Fitting a Minibinder to the Aromatic Face of a Cold Shock Domain

An exposed protein surface that mixes aromatic rings with charges poses a double problem: a partner has to shield the rings from water while accommodating the polar groups beside them. The target here, a bacterial cold shock domain-containing protein, presented W7, F14, F16, F26 and H28 on its strands, bordered by basic K6, R11, K12 and R29 and acidic D9, E24 and E52.

Target sequence: MRGAVKWYDARKGFGFITAADGAEYFVHRSALGSRRALRRGQVVAFRLGEGESGGPQVIDLEHLPKSAKQPES

Starting binder sequence: GEQEEEEEQEEAAREAIAELFEAVEAAAARGGSRSTARRYLRRIMRKYPKLSPKYRQIIANFFFITIKEYFFQ

Modelled complex:
């Protein structure tokens, strides 16, 4: 799935992703793997998994670069 | 209306998560137990009784992930 970061609180390690269809999904920093952090408006690809208490949450999130020059650094 | 209540629930959930995160972090820093942190979860849930099952699920998922990060099983 594709979407954009709605907002992300790096200190608390959580935020929300707005998917391309407008649905919003909870994301925790554990879904980022070794990634640094999310930025508001960042375009991402992700999968949905089931949370420990149920319901969808983001897993396996990847940043999608818009420009090959800038994001490569 | 129902739309206004949904917006209130989203804001309440965000506040509940922020409050819960700080309580878990403080409990871990003071050498507290997972049972102490779970009591904070129950207290937060009772403090925000208007939360729908959807948002209660999101808060619970956040809590369990955060507990694992701070207390290790």
């Amino acid at each position: 799935m594709r979407g954009a970061v709605k907002w992300y609180d790096a200190r608390k390690g959580f935020g929300f992703i707005t998917a391309a269809d407008g649905a919003e999904y909870f994301v925790h920093r554990s879904a980022l793997g070794s990634r640094r952090a999310l930025r508001r408006g960042q375009v991402v690809a992700f999968r949905l998994g089931e949370g420990e208490s149920g319901g969808p949450q983001v897993i396996d999130l990847e940043h999608l670069p818009k420009s090959a020059k800038q994001p490569e650094s | 209306g129902e739309q206004e209540e949904e917006e209130e629930q989203e804001e309440a959930a965000r506040e509940a998560i922020a409050e819960l995160f700080e309580a878990v972090e403080a409990a871990a820093a003071r050498g507290g137990s997972r049972s102490t942190a779970r009591r904070y979860l129950r207290r937060i849930m009772r403090k925000y009784p208007k939360l729908s099952p959807k948002y209660r699920q999101i808060i619970a998922n956040f809590f369990f992930i955060t507990i694992k990060e701070y207390f290790f099983q």

The 73-residue minibinder met this surface with its first and third helices. Each mutant was made from the current lead, initially the starting design, and compared with it. All structures and binding outcomes were computed, and none was measured.

Relative to the starting design, I17V/A60Q/I65Y made the predicted interaction neither stronger nor weaker. Binder V17 still lay against target F14, and Q60, like the alanine before it, only grazed target S53. Binder Y65 kept the isoleucine's contact with target H28 and added packing and a hydrogen bond to target Q57. The extra contacts brought no net gain, and the mutant was set aside.

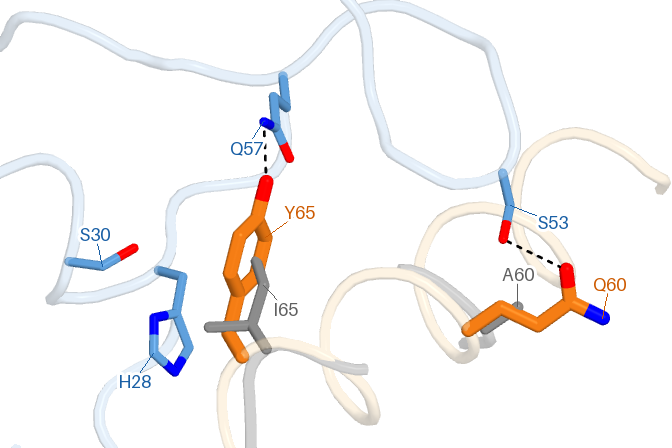
I65Y and A60Q near target H28, S30, S53 and Q57, with old side chains in gray, new ones in orange and target residues in blue. Each close-up shows one of several predicted models, with close polar atoms joined by dashes; the text counts only contacts that most of the models share.

The I65L mutation seemed to help in the calculations, and this mutant became the current lead. Leucine rested on target H28 as isoleucine had, while neighboring binder T66 gained a hydrogen bond to that histidine. Moving the side-chain branch away from the backbone generally suits a helix, and may have let this turn settle more closely against the ring.

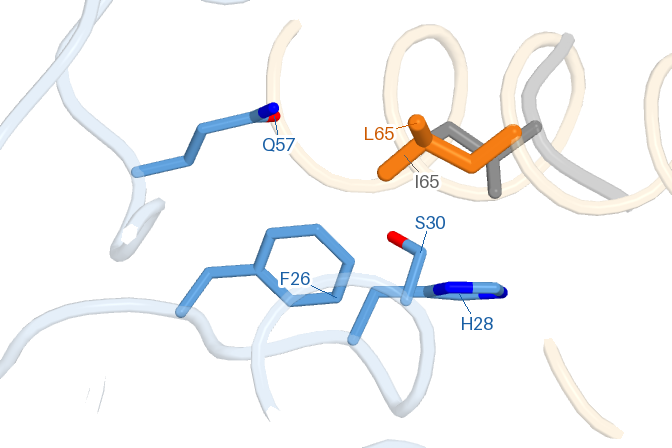
I65L beside target F26, H28, S30 and Q57.

Our calculations indicated that E10M favored complex formation, and it was carried forward. The binder's glutamate had formed a salt bridge with target K6 but sat close to the like charge of target E24. Methionine packed against target K6, W7 and F16, and binder E7 took up a salt bridge to K6. The gain plausibly came from covering aromatic surface and removing a repulsion while the lysine still found a partner.

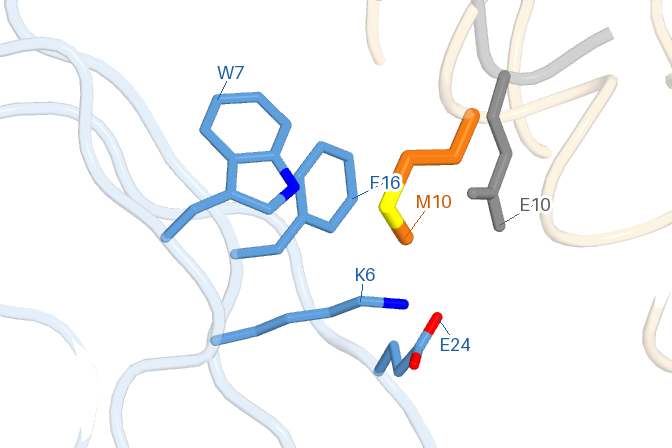
E10M among target K6, W7, F16 and E24.

With M10I/I17F/L65E, predicted binding weakened greatly. Binder I10 made only glancing contact with target W7 and E24, giving up methionine's packing, although F17 extended from target F14 to F16 and F26. Binder E65 stayed on target H28 and hydrogen-bonded to target S30 and Q57, but the bond from binder T66 to H28 disappeared. Lost packing, crowding and the cost of desolvating a carboxylate were all possible causes.

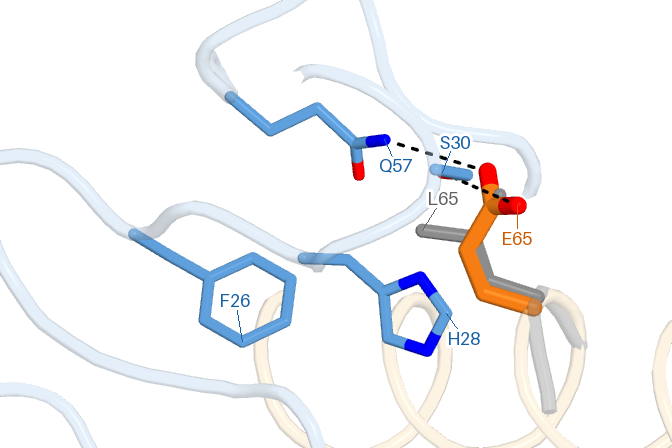
L65E beside target F26, H28, S30 and Q57.

The K68R mutation was predicted to leave affinity about the same and was not kept. Binder K68 had paired with target E52 in the starting design, but had no persistent contact in the current lead. Arginine found none either, so the exchange probably just replaced one solvated cation with another.

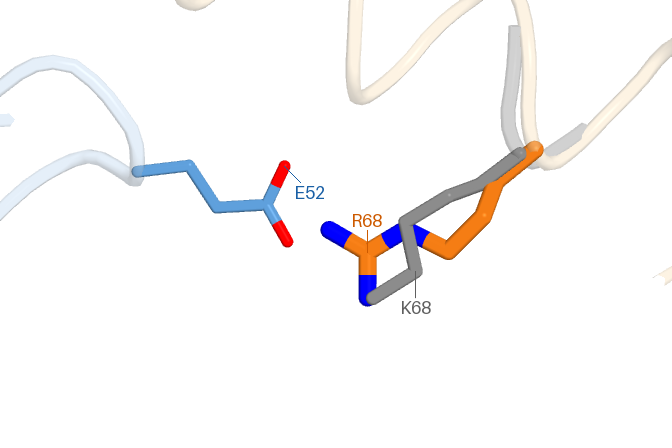
K68R and target E52.

Compared with the current lead, R14L/I17W/A18Y made the modelled interaction far weaker. Binder L14 touched target F14 as well as W7, and W17 remained on F14. Binder Y18 kept alanine's contact with target K12, reached F14 and hydrogen-bonded to target D9. However, binder M10 lost target W7, and binder E7 lost its salt bridge to target K6. The bulky rings may have displaced the first helix, trading established contacts for new ones.

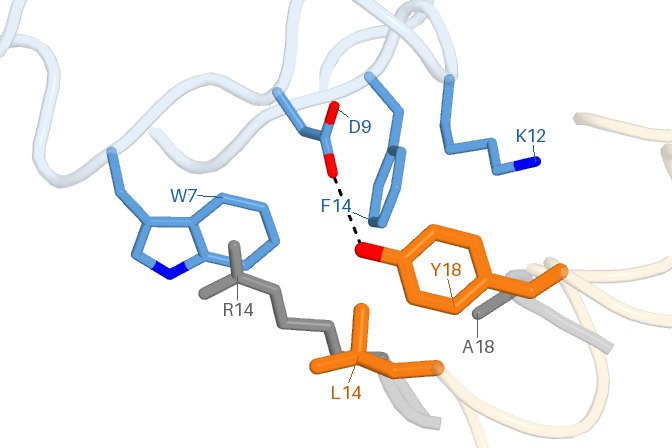
R14L and A18Y near target W7, D9, K12 and F14.

Q3R/I58V/A60S appeared beneficial in the models, and all three mutations entered the current lead. Binder position 3 had no lasting contact before or after, V58 covered target F16 and F26 as isoleucine had, and S60 still only brushed target S53. These contacts did not explain the improvement, though they showed that a smaller aliphatic group could serve at position 58.

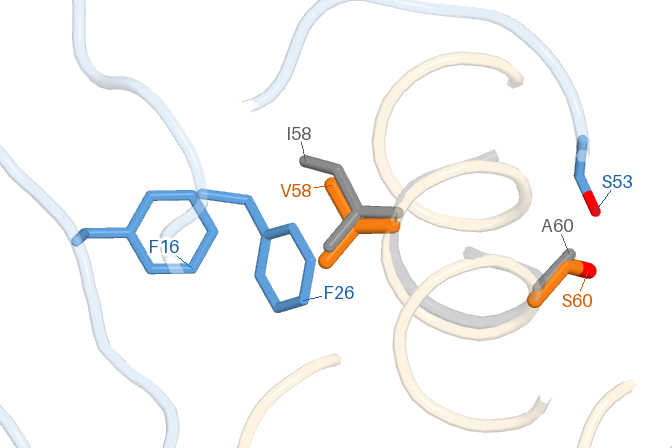
I58V and A60S near target F16, F26 and S53.

E22D was computed to be neutral toward complex formation and was not adopted. Binder E22 had formed a salt bridge with target R11, which aspartate, shorter by a methylene, did not maintain. The pair apparently contributed little, as is common where water competes for both charges.

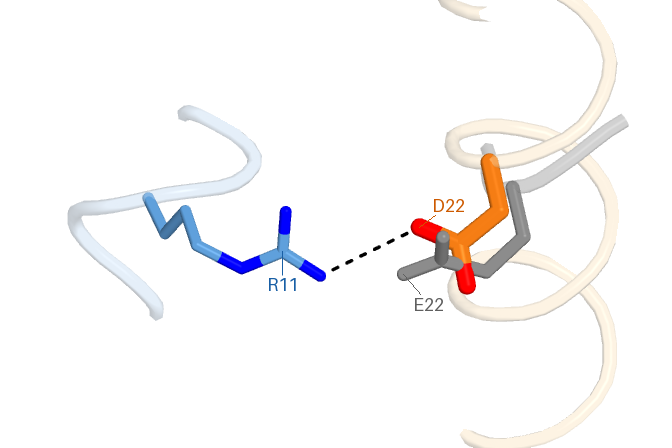
E22D and target R11.

With V24I/Q57N/I67A, predicted binding improved, giving a new lead. Binder N57 lay against target G54 as glutamine had, and binder positions 24 and 67 had no stable target contact in either form. The salt bridge from binder E22 to target R11 was lost, again suggesting that it was dispensable. Altered packing within the binder might have helped, but the interface offered no clear explanation.

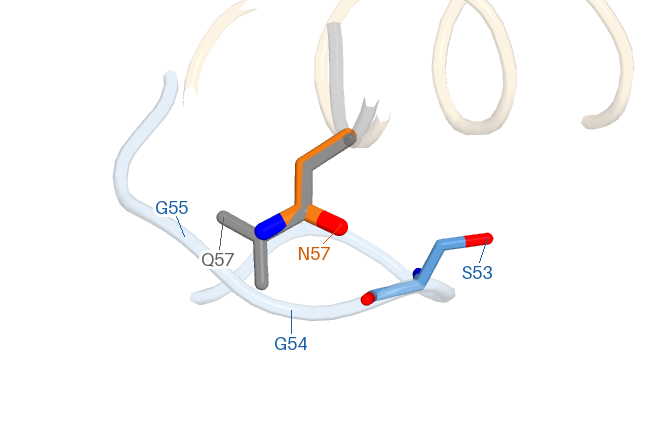
Q57N beside target S53, G54 and G55.

The N57M/F64L/L65Y mutations compromised predicted affinity. Binder M57 and L64 preserved the contacts with target G54 and E52, respectively. Binder Y65 spread beyond target H28 to F26, E52 and Q57, hydrogen-bonding to the E52 backbone and to Q57. Tyrosine had again added contacts without an overall benefit, although either accompanying mutation could have caused the decline.

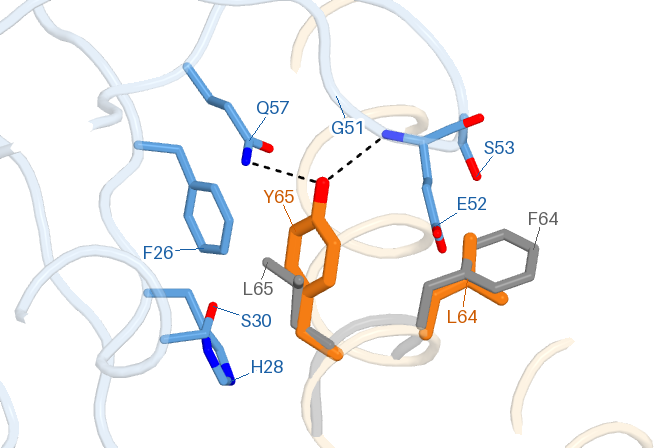
L65Y and F64L near target F26, H28, E52 and Q57.

Relative to the current lead, M10L made the computed interaction weaker. Binder M10 by now packed against target E24 as well as K6, W7 and F16; leucine retained the latter contacts but missed E24. Hydrophobicity alone therefore seemed insufficient. Methionine's long, flexible chain probably followed this surface better than a branched one, in keeping with the sparse contacts seen earlier for isoleucine.

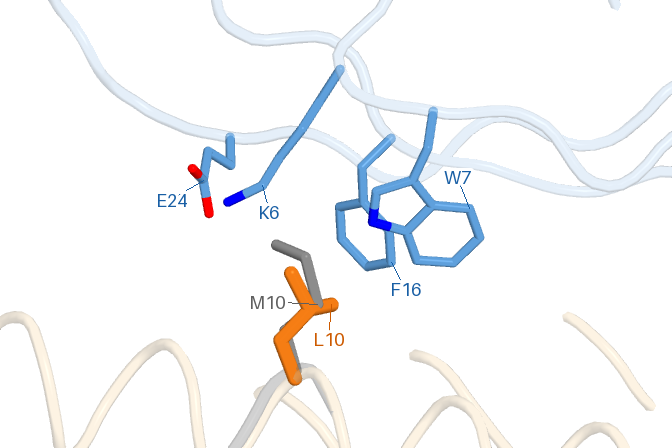
M10L among target K6, W7, F16 and E24.

I17V/F21V/E69W seemed to hurt considerably in the calculations. Binder V17 touched target F26 as well as F14, while V21 kept target K12 but lost phenylalanine's contact with R11. Binder W69 packed on target R29 and S30 in place of glutamate's salt bridge to R29. Elsewhere, binder E22 paired with target K12, but M10 lost target W7 and N57 lost target G54. Since I17V had appeared in a neutral mutant, suspicion fell more on the other mutations.

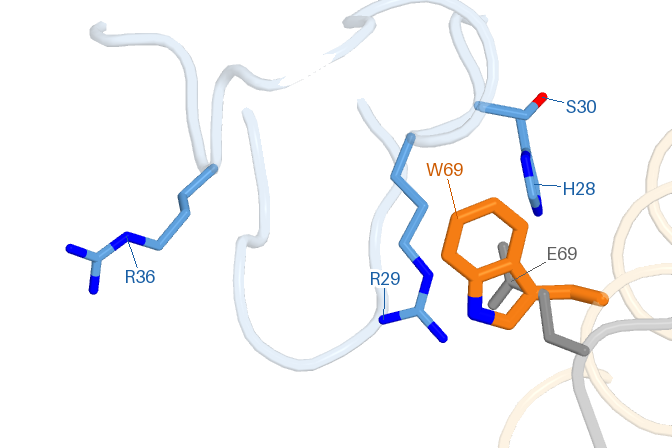
E69W near target H28, R29, S30 and R36.

Our calculations indicated that E6R/R14Q/F21Q strongly disfavored complex formation. Binder R6 removed a like-charge approach to target E24 but scarcely touched it, and binder E7 lost its salt bridge to target K6. Binder Q14 kept target W7 and added F14, though without a positive charge to offer the rings. Binder Q21 kept target K12 but lost R11. Another replacement of F21 had thus accompanied a large loss, hinting that its ring suited those long basic side chains, although it was never changed alone.

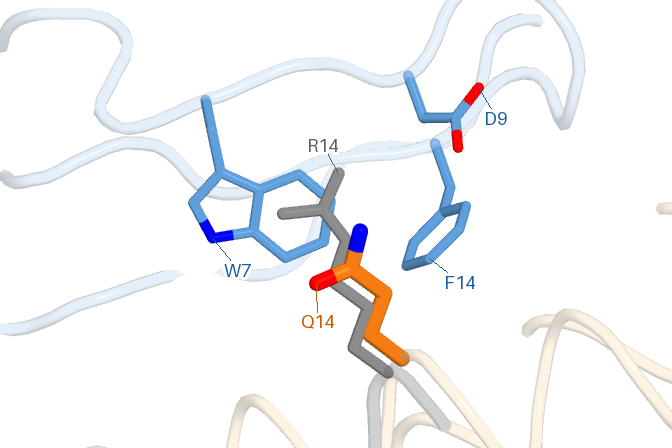
R14Q near target W7, D9 and F14.

With M10E, which restored the original residue, modelled binding weakened. Binder E10 regained its salt bridge to target K6 and both touched and hydrogen-bonded to target W7. It also gave up methionine's cover of target F16 and again approached the negative charge of target E24, while binder E7 lost its pairing with K6. The reversal supported the inference that nonpolar packing was worth more here than these polar bonds.

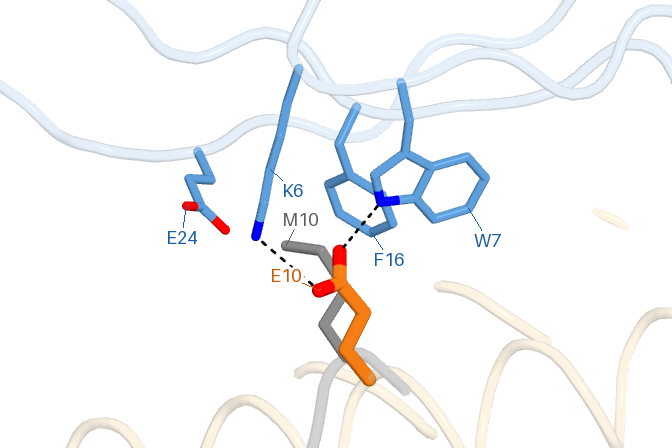
M10E among target K6, W7, F16 and E24.

The R34V/P49S/P53K mutations boosted predicted affinity and were retained. None of these binder positions, in the second helix, a loop and the third helix respectively, held a target contact before or after. Elsewhere, binder S60 gained a hydrogen bond to target S53, and binder E22 recovered its salt bridge to target R11. Replacing the prolines may have let the backbone seat the third helix differently, but any such effect was indirect and could not be assigned to one mutation.

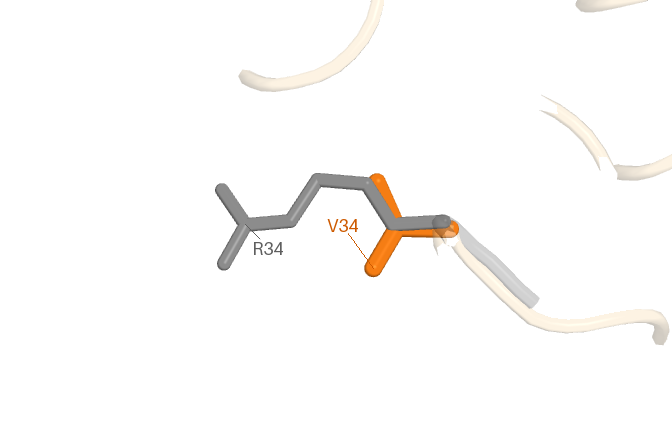
R34V, with no target residue close enough to be drawn.

Against the current lead, A18E/E25W/F62M made the predicted interaction much weaker. Binder E18 still touched target K12 but brought a negative charge near target D9, and W25 forfeited glutamate's salt bridge to target R11. Binder M62 contacted target F14, F26 and H28, as phenylalanine had, but without an aromatic face. Binder F21 and E22 also lost R11, and binder R3 lost a salt bridge it had acquired with target E24. Poorer charge matching and poorer ring packing could both have contributed.

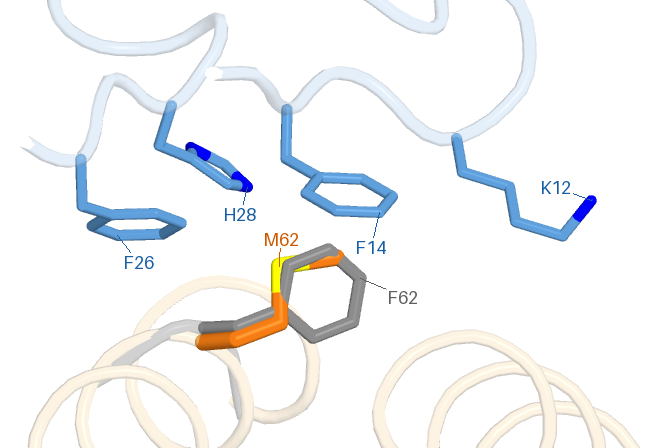
F62M near target K12, F14, F26 and H28.

R3L/Y55M/E69Q appeared to hurt binding in the models. Binder L3 could not maintain arginine's salt bridge to target E24, and Q69 reduced the salt bridge with target R29 to a hydrogen bond. Binder M55 stayed on target F16 in place of tyrosine, while binder S60 lost its bond to target S53. Removing complementary charges was a plausible cause, though the lost ring might also have mattered.

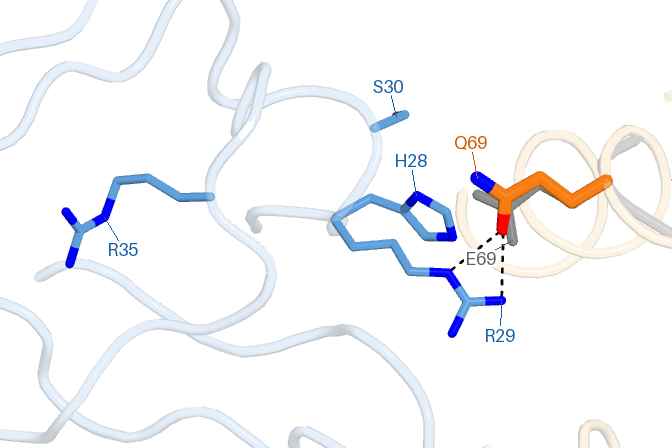
E69Q near target H28, R29, S30 and R35.

E7D was calculated to be neutral toward complex formation, and the current lead stood. Like glutamate, binder D7 paired with target K6 while lying near the like charge of target E24. Either chain length apparently placed the carboxylate adequately.

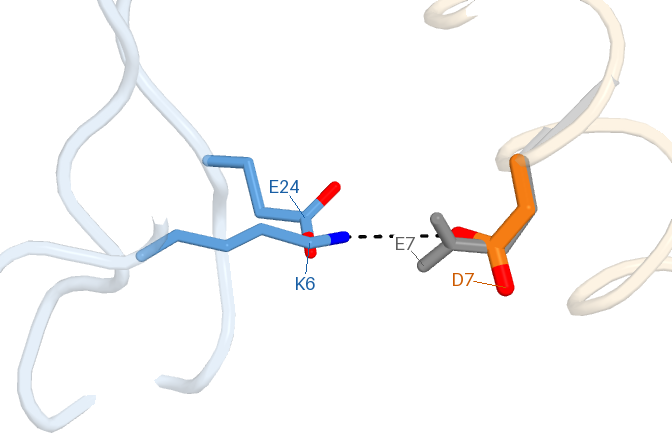
E7D near target K6 and E24.

The best design therefore carried Q3R/E10M/V24I/R34V/P49S/P53K/Q57N/I58V/A60S/I65L/I67A. It was predicted to bind far better than the starting design, with a confidently modelled interface.

Final binder sequence: GEREEEEEQMEAAREAIAELFEAIEAAAARGGSVSTARRYLRRIMRKYSKLSKKYRNVISNFFFLTAKEYFFQ

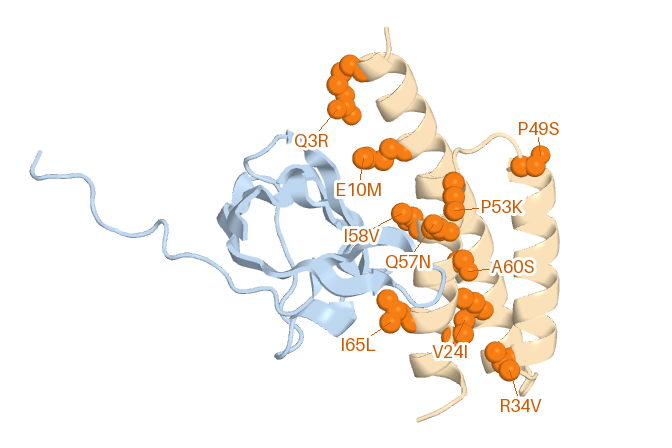
The whole final complex, with the target in pale blue, the binder in pale orange and side chains that differ from the start as orange spheres.

Overall, the predictions favored close nonpolar cover of the target's rings. The clearest preferences, isolated by single mutations, were methionine over glutamate or leucine at binder position 10, against target W7 and F16, and leucine over isoleucine at position 65, against target H28. Binder I17, Y55, V58 and F62 completed the cover of target F14, F16 and F26, with small A18 against target K12 and aromatic F21 across R11 and K12. Evidence for these came only from combined mutations.

Around this core, the favored design placed binder R3 opposite target E24, R14 against W7 and D9, an acid at position 7 opposite K6, E25 opposite R11 and E69 opposite R29. Binder N61, never varied, hydrogen-bonded to the target backbone from E52 to G54, and binder S60 and T66 bonded to target S53 and H28. Binder positions 22 and 68 tolerated conservative exchanges. The predictions argued against an acid at binder position 10 and, less directly, against large rings at 17 and 18, loss of the rings at 21 and 62, and removal of the charge at 69. They gave no reason to add bulk or hydrogen bonds at the expense of existing packing.